# Editing a nanobody against a RelE/ParE family toxin

The target was a type II toxin-antitoxin system RelE/ParE family toxin from unclassified Chloroflexota.

Target sequence: MYEINLSKKVEKELKNLRRSQPKHASQVKEKIDSLAYNPRSQDSKKVITRPEYLRVDSGEYRIFYKVFDNRKEIEIYRVDPRKDAFRW

Starting nanobody, numbered sequentially rather than by an antibody scheme: QVQLQESGGGLVMTGGSLRLSCAVSGRTHFVKLIAWFRQAPGKEREFVSGMRVFHETKYSADSVKDRFTISRDKTKNTVYLQMNSLKPEDTAVYYCAASDYVFIRSPLSESHMDYWGQGTQVTVSS

Predicted starting complex, target first:
């Protein structure tokens, strides 16, 4: 199992989402937490321009992350609305 | 919502020991990080010791790492701070704090914490 770590940017984004749309924030948190058990699920895709990064979706949000197998960690770098996620 | 309640503070002589408890209730499955902070009169609140819930990795400030131990009883949803070899400079209000997240390569700071207890006084006399 992998431990999930957030960037400062994602921390801020999730705190804002929790205030404005708490049900969406809970859904995003649950999706992020699920990566601990299956970091490379079938719905996970490599980012074409930055293939060291992976992405998954939670509803209208896209989560960008990187997997570190040797230390059993995942780092979450972005959580964006899917409509804005084209600009990596 | 997560609630935190500290207990176990009190007066102790230099060289003595205390064990602080932090009872965690509410949406406890959201909590990924639990930590102890302390604030002495006239000083800023500072990190003492913390642990990641998932991997149970433990962290302590350098000033206490050989004397204080954080631990958890999963069945009681309780986190402990065992404080040994107490010194007068350990005198402070001790706070339990928790976060819904763990953060990339960041020193634990109070700005990371989502939930706070009310604090328990520890006084170490000479």
């Amino acid at each position: 199992m992998y431990e999930i770590n957030l960037s400062k940017k994602v921390e801020k984004e999730l705190k804002n989402l929790r205030r404005s749309q708490p049900k969406h924030a809970s859904q995003v948190k649950e999706k992020i937490d699920s990566l601990a058990y299956n970091p490379r699920s079938q719905d996970s895709k490599k980012v074409i321009t930055r293939p060291e990064y992976l992405r998954v979706d939670s509803g209208e949000y896209r989560i960008f992350y990187k997997v570190f197998d040797n230390r059993k960690e995942i780092e979450i770098y972005r959580v964006d609305p899917r409509k804005d996620a084209f600009r990596w | 919502q997560v609630q935190l309640q500290e207990s176990g503070g009190g007066l102790v002589m230099t060289g003595g020991s205390l064990r602080l408890s932090c009872a965690v209730s509410g949406r406890t499955h959201f909590v990924k990080l639990i930590a102890w902070f302390r604030q002495a009169p006239g000083k800023e609140r500072e990190f003492v010791s913390g642990m990641r819930v998932f991997h149970e990795t433990k962290y302590s400030a350098d000033s206490v790492k050989d004397r204080f131990t954080i631990s958890r009883d999963k069945t009681k949803n309780t986190v402990y701070l065992q404080m040994n070899s107490l010194k007068p400079e350990d005198t402070a209000v001790y706070y339990c704090a928790a976060s819904d997240y763990v953060f990339i390569r960041s020193p634990l700071s109070e700005s990371h914490m989502d939930y706070w207890g009310q604090g328990t006084q520890v006084t170490v006399s000479s």

Every structure and binding outcome here was computed, and none was checked by experiment.

## Mutant 1: valine in place of His55, arginine in place of Ile104

With valine in place of the nanobody's His55 (CDR2) and arginine in place of its Ile104 (CDR3), predicted binding was compromised. Neither this mutant nor the starting sequence docked convincingly, so no contacts could explain the drop. The start remained the template, meaning the best design so far and the basis of the next mutant.

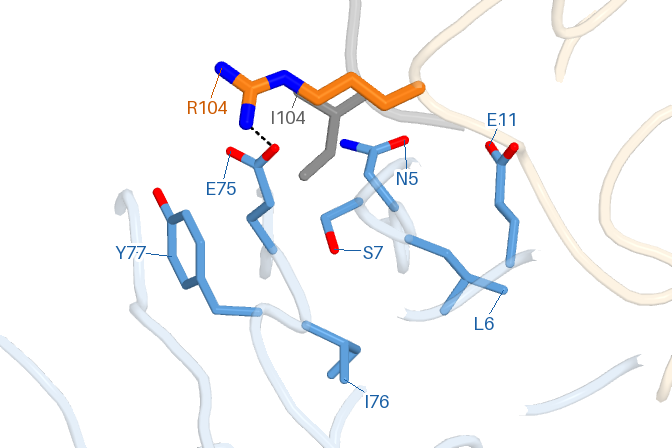
Arginine in place of Ile104 near target Asn5, Leu6 and Glu75, with the old side chain gray, the new one orange and target residues blue. Each close-up shows one of several predicted models, with close polar atoms joined by dashes; a bond that most other predictions lack is treated as absent in the text.

## Mutant 2: isoleucine in place of Val102, valine in place of Ile104

When CDR3 received isoleucine in place of Val102 and valine in place of Ile104, what we saw was looser predicted binding. These conservative edits added a carbon at one position and removed one at the other. The binding mode stayed unresolved, and both were dropped.

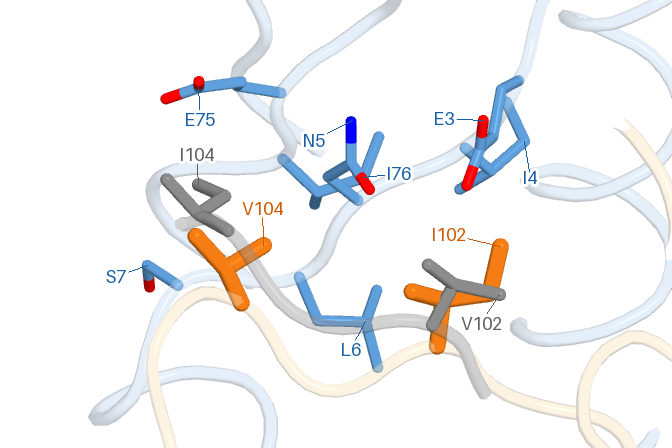
Isoleucine in place of Val102 and valine in place of Ile104, beside target residues Glu3 through Ser7.

## Mutant 3: glycine in place of Ser106 and His112

Under the variant with glycine in place of both Ser106 and His112, the modelled interaction was disfavoured. Glycines can make a loop like CDR3 more costly to order, but no reliable structure supported that guess.

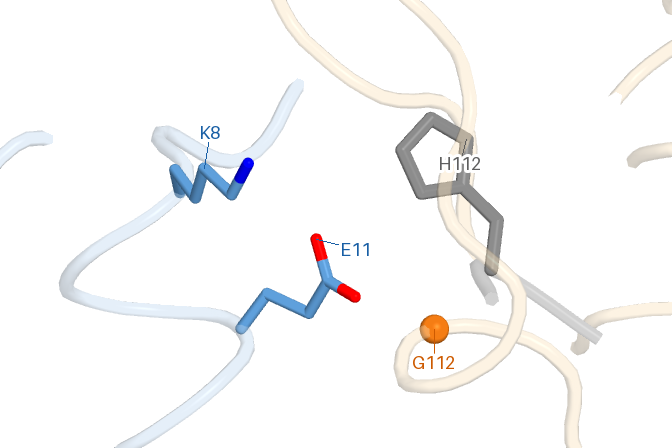
Glycine in place of His112, with target Lys8 and Glu11.

## Mutant 4: tyrosine in place of Asp100 and His112

Putting tyrosine in place of both Asp100 and His112 was predicted to compromise binding. The extra aromatic surface on CDR3 did not settle the nanobody onto a site, and the template stood.

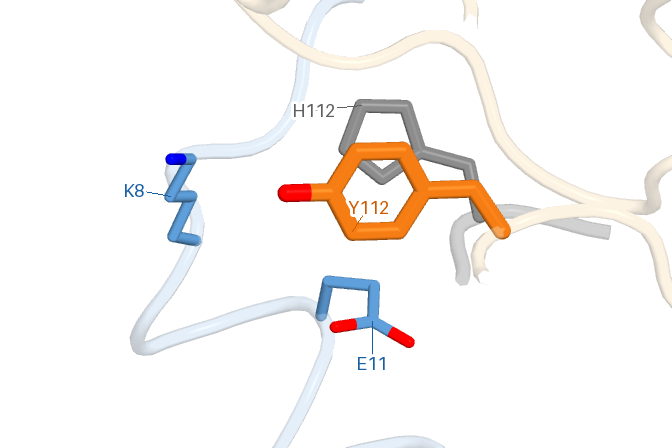
Tyrosine in place of His112, with target Lys8 and Glu11.

## Mutant 5: leucine in place of Asp100, aspartate in place of Ser111

Introducing leucine in place of Asp100 and aspartate in place of Ser111 gave looser computed binding. In effect, a negative charge moved along CDR3 and left a hydrophobic residue behind. Docking was too uncertain to say which mattered.

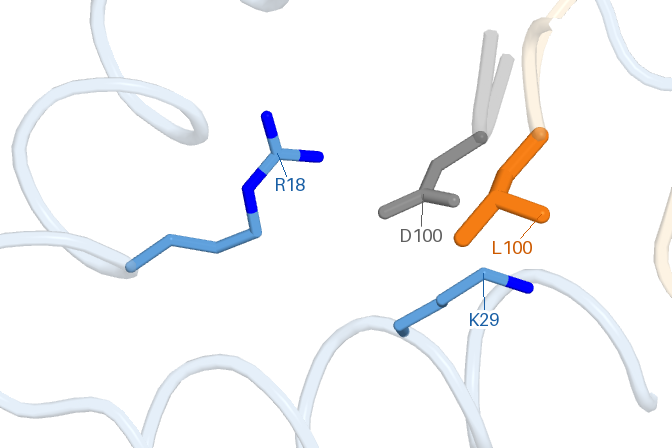
Leucine in place of Asp100, near target Arg18 and Lys29.

## Mutant 6: methionine in place of Tyr101, arginine in place of Ile104

With methionine in place of Tyr101 and arginine in place of Ile104, interaction with the target was predicted to be disfavoured. CDR3 traded a ring and a branched hydrophobe for flexible side chains, again without a dependable complex to inspect.

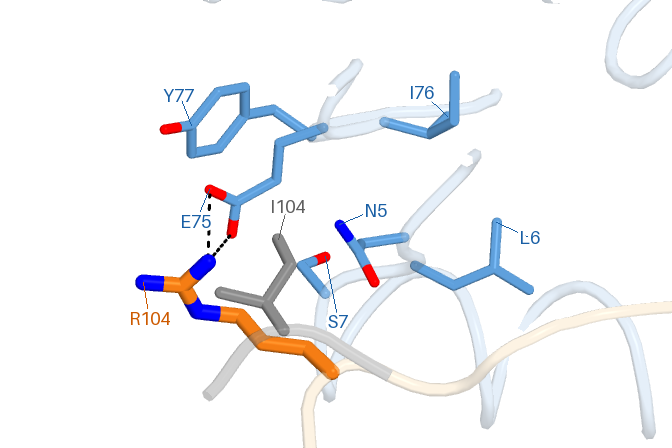
Arginine in place of Ile104, among target Asn5, Leu6, Glu75 and Tyr77.

## Mutant 7: arginine in place of Lys32, valine in place of Ile104

Arginine in place of Lys32 (CDR1), together with valine in place of Ile104, compromised the expected binding. Both edits preserved the character of the side chain, and the uncertain placement left the loss unexplained.

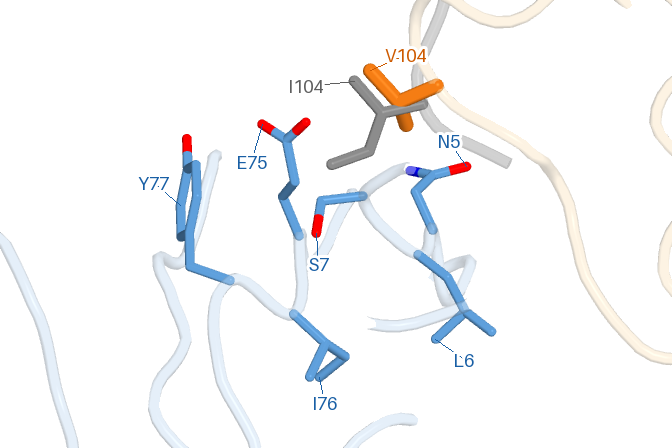
Valine in place of Ile104, among target Asn5, Leu6, Ser7 and Tyr77.

## Mutant 8: arginine in place of Phe54, serine in place of Asp100

When arginine went in place of Phe54 (CDR2) and serine in place of Asp100, predicted binding held about steady. The more positive nanobody still had no well-defined position on the target, and the starting sequence remained the template.

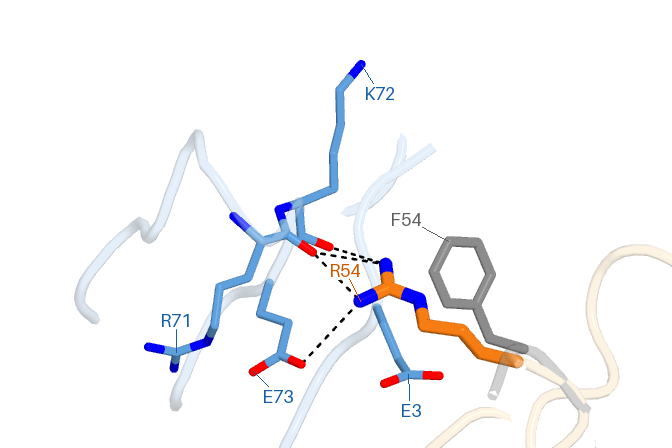
Arginine in place of Phe54 near target Glu3, Arg71 and Glu73, with the old binder laid onto the new pose.

## Mutant 9: lysine in place of His55, glutamate in place of Arg105

Under the variant with lysine in place of His55 and glutamate in place of Arg105, the modelled interaction was favoured, and this became the template.

A credible complex now appeared. Lys55 lay against target Glu3 and Glu73, formed a salt bridge with Glu73 and hydrogen-bonded to the backbone of target Arg71. In CDR3, Glu105 rested on target Ser7 and Lys8 and hydrogen-bonded to the Lys8 backbone. Each new charge sat beside an opposite one, which plausibly explained the gain, although neither edit was tested alone.

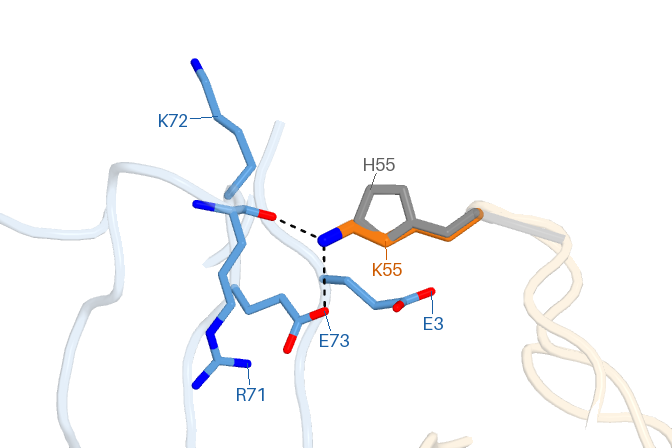
Lysine in place of His55 near target Glu3, Arg71 and Glu73, with the old binder superimposed on the new pose.

## Mutant 10: leucine in place of Tyr101, lysine in place of Ile104

With leucine in place of Tyr101 and lysine in place of Ile104, predicted binding was severely compromised.

In the template, Tyr101 pressed against target Ile4, Leu6 and Lys29 and hydrogen-bonded to Asp33. Ile104 covered target Asn5, Leu6, Ser7, Glu75 and Tyr77, while its backbone paired with that of Leu6. The mutant no longer docked reliably. Leucine lacked the ring and hydroxyl, and lysine lacked the compact branched shape, so either edit may have removed an anchor.

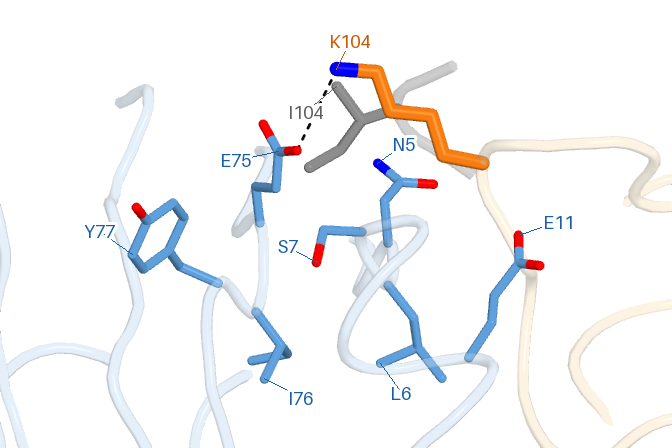
Lysine in place of Ile104, with target Asn5, Leu6, Glu75 and Tyr77.

## Mutant 11: tyrosine in place of Phe103, glutamate in place of Ser111

On introducing tyrosine in place of Phe103 and glutamate in place of Ser111, we saw tighter predicted binding, and both CDR3 edits joined the template.

Tyr103 sat on target Leu6 and Glu11, just as phenylalanine had. Ser111 had hydrogen-bonded to target Lys8 and, through its backbone, to Lys15, whereas Glu111 only grazed Lys15. The nanobody also shifted. Its Phe30 gained packing and a backbone hydrogen bond with target Lys29, but its Lys32 approached that same positive charge, and its Arg52 and Lys55 lost their salt bridges to target Glu73. This mixed exchange did not clearly explain the improvement.

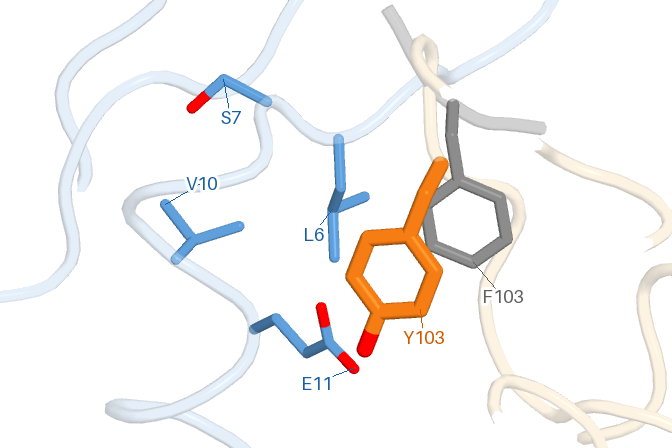
Tyrosine in place of Phe103, beside target Leu6, Val10 and Glu11.

## Mutant 12: asparagine in place of Arg27, arginine in place of Tyr103

With asparagine in place of Arg27 (CDR1) and arginine in place of Tyr103, the computed interaction was disfavoured, so the template stayed.

Arg27 had only brushed target Ser26, and Asn27 made no lasting contact. Arg103 gained a salt bridge to target Glu11, but gave up the ring's contact with Leu6 and came close to the positive Lys8. Elsewhere, binder Asp114 gained a salt bridge to target Lys15, while Phe30 lost its hydrogen bond to target Lys29. Lost packing and charge repulsion may have outweighed the new ion pairs.

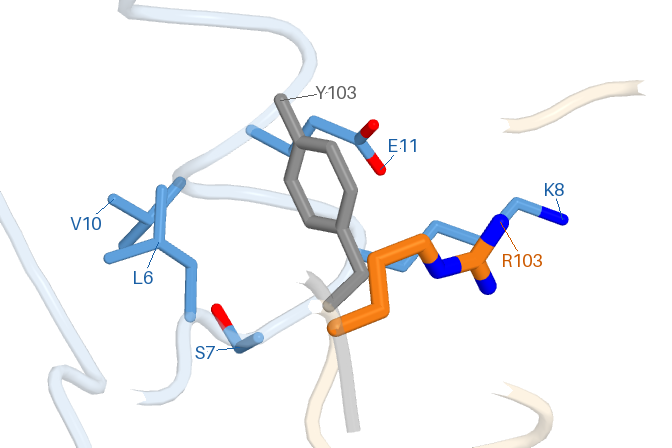
Arginine in place of Tyr103, beside target Leu6, Lys8 and Glu11.

## Mutant 13: threonine in place of Asp100, serine in place of Tyr101

Threonine in place of Asp100 and serine in place of Tyr101 were predicted to compromise binding badly, and neither was kept.

Asp100 had formed a salt bridge with target Arg18 and a backbone hydrogen bond to Lys29, while Tyr101 nestled against target Leu6, Leu14 and Lys29. Their small, neutral replacements merely skimmed target Lys29 and Asp33. The nanobody moved and its Lys55 regained the salt bridge to target Glu73, but that apparently could not repay the loss of both a charge pair and aromatic packing.

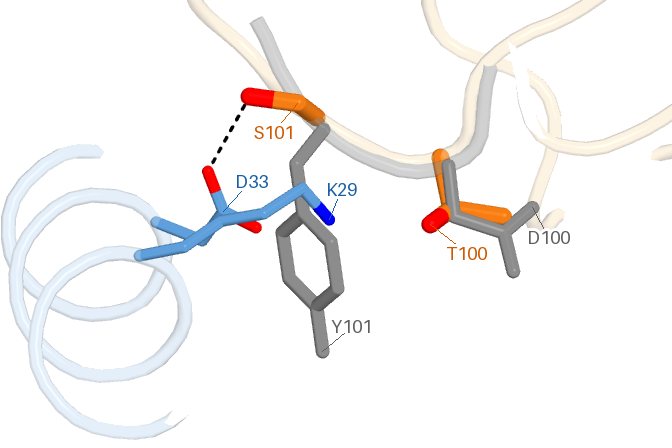
Threonine in place of Asp100 and serine in place of Tyr101 near target Lys29 and Asp33, with the old binder laid onto the new pose.

## Mutant 14: isoleucine in place of Phe30, alanine in place of Lys32

When CDR1 received isoleucine in place of Phe30 and alanine in place of Lys32, modelled binding tightened, making this the template.

Phe30 had leaned on target Ser26, Lys29 and Glu30, whereas Ile30 met target Met1. Lys32 had formed a salt bridge with target Asp33 while sitting near the like-charged Lys29, and Ala32 scarcely reached target Glu3. As the nanobody repositioned, its Arg52 traded hydrogen bonds with target Ile4 and Asn5 for a salt bridge to Glu73, and its Phe54 settled onto target Tyr2. Relief of repulsion or a better seat for CDR2 could have accounted for the gain.

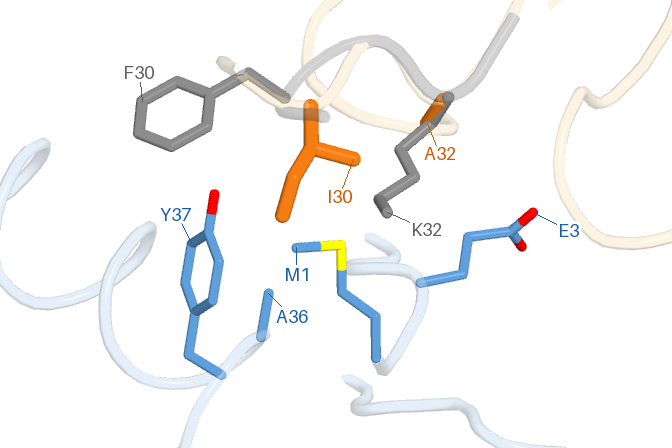
Isoleucine in place of Phe30 and alanine in place of Lys32 near target Met1, Glu3 and Tyr37, with the old binder superimposed on the new pose.

## Mutant 15: arginine in place of Phe54, lysine in place of Ile104

Under the variant with arginine in place of Phe54 and lysine in place of Ile104, the predicted interaction was disfavoured, and the template was retained.

Phe54 had covered target Tyr2 and Glu3, but Arg54 contacted only Met1. Lys104 kept the backbone hydrogen bond to target Leu6 and added a salt bridge to Glu75, yet lost isoleucine's packing against Leu6. The new charge pair seemed a poor trade for that packing, though the two edits could not be separated.

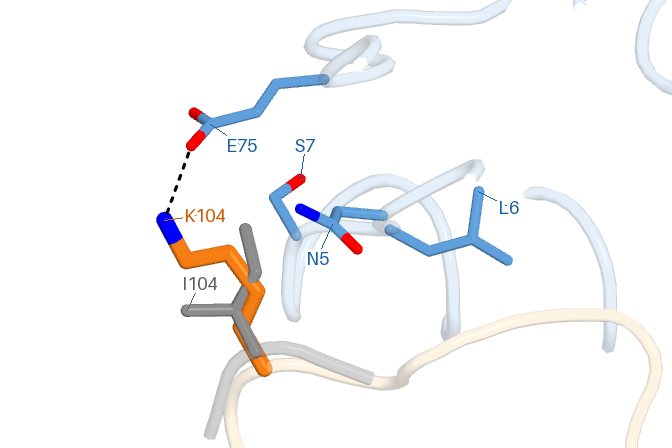
Lysine in place of Ile104, with target Asn5, Leu6, Ser7 and Glu75.

## Mutant 16: arginine in place of Phe54, glycine in place of Ser106

With arginine in place of Phe54 and glycine in place of Ser106, computed binding was heavily compromised.

Arg54 still touched target Tyr2 and hydrogen-bonded to the backbones of Met1 and Lys72, but lost the contact with Glu3. Binder Lys55 stopped packing against target Glu73, and binder Asp100 came near the like-charged target Asp33. Position 106 made no consistent contact before or after, so any effect of glycine was probably indirect, perhaps through loop flexibility. The contacts did not fully explain so large a drop.

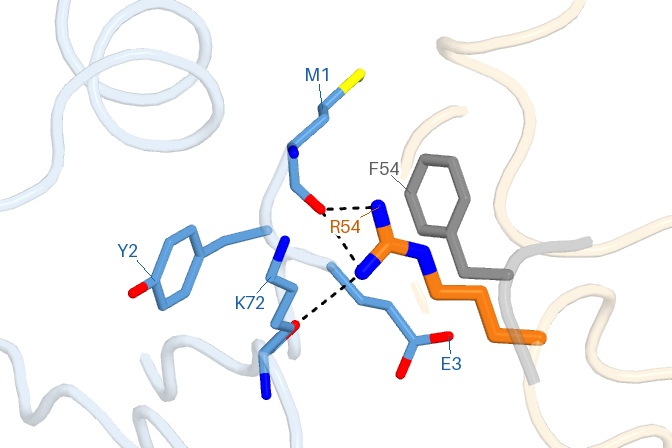
Arginine in place of Phe54, with target Met1, Tyr2, Glu3 and Lys72.

## The best design and what the target wanted

Mutant 14 was the best overall, with a confidently modelled interface and far better predicted binding than the start. It carried the edits to Ile30, Ala32, Lys55, Tyr103, Glu105 and Glu111.

Final sequence: QVQLQESGGGLVMTGGSLRLSCAVSGRTHIVALIAWFRQAPGKEREFVSGMRVFKETKYSADSVKDRFTISRDKTKNTVYLQMNSLKPEDTAVYYCAASDYVYIESPLSEEHMDYWGQGTQVTVSS

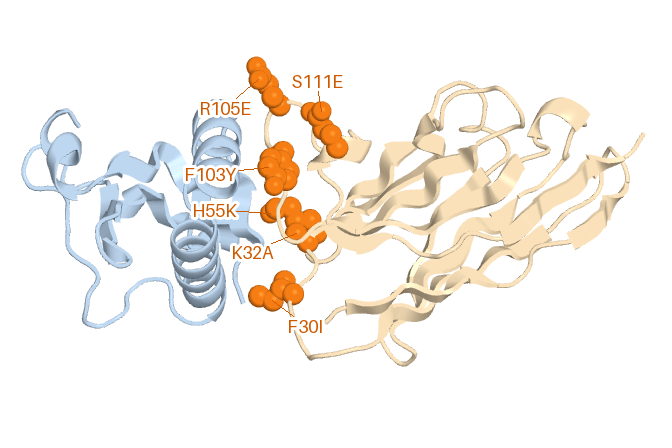
The whole final complex, with the target pale blue, the binder pale orange and side chains that differ from the start as orange spheres.

The predictions favoured a CDR3 running along the target's first strand, with Val102 pairing backbone to backbone with target Ile4 and Leu6, and Ile104 with Leu6. Aromatics at binder positions 101 and 103 and isoleucine at 104 clustered around target Leu6. Tyr101 also hydrogen-bonded to target Asp33, and binder His112 to target Glu11. Hydrophobic residues at binder positions 30 and 54 covered the target's N-terminus.

Around that core, the predictions mostly favoured complementary charges: Arg52 and Lys55 by target Glu3 and Glu73, Asp100 by target Lys29, and Glu105 by target Lys8, along with a small neutral residue at binder position 32. Glu111 was a doubtful passenger, since it ended up near the like-charged target Glu11.

They argued against mutants that shrank Tyr101 or put positive charges at binder positions 54, 103 or 104 in the docked complex, even when a new salt bridge formed. Because all edits came in pairs, each single-position preference remained an inference.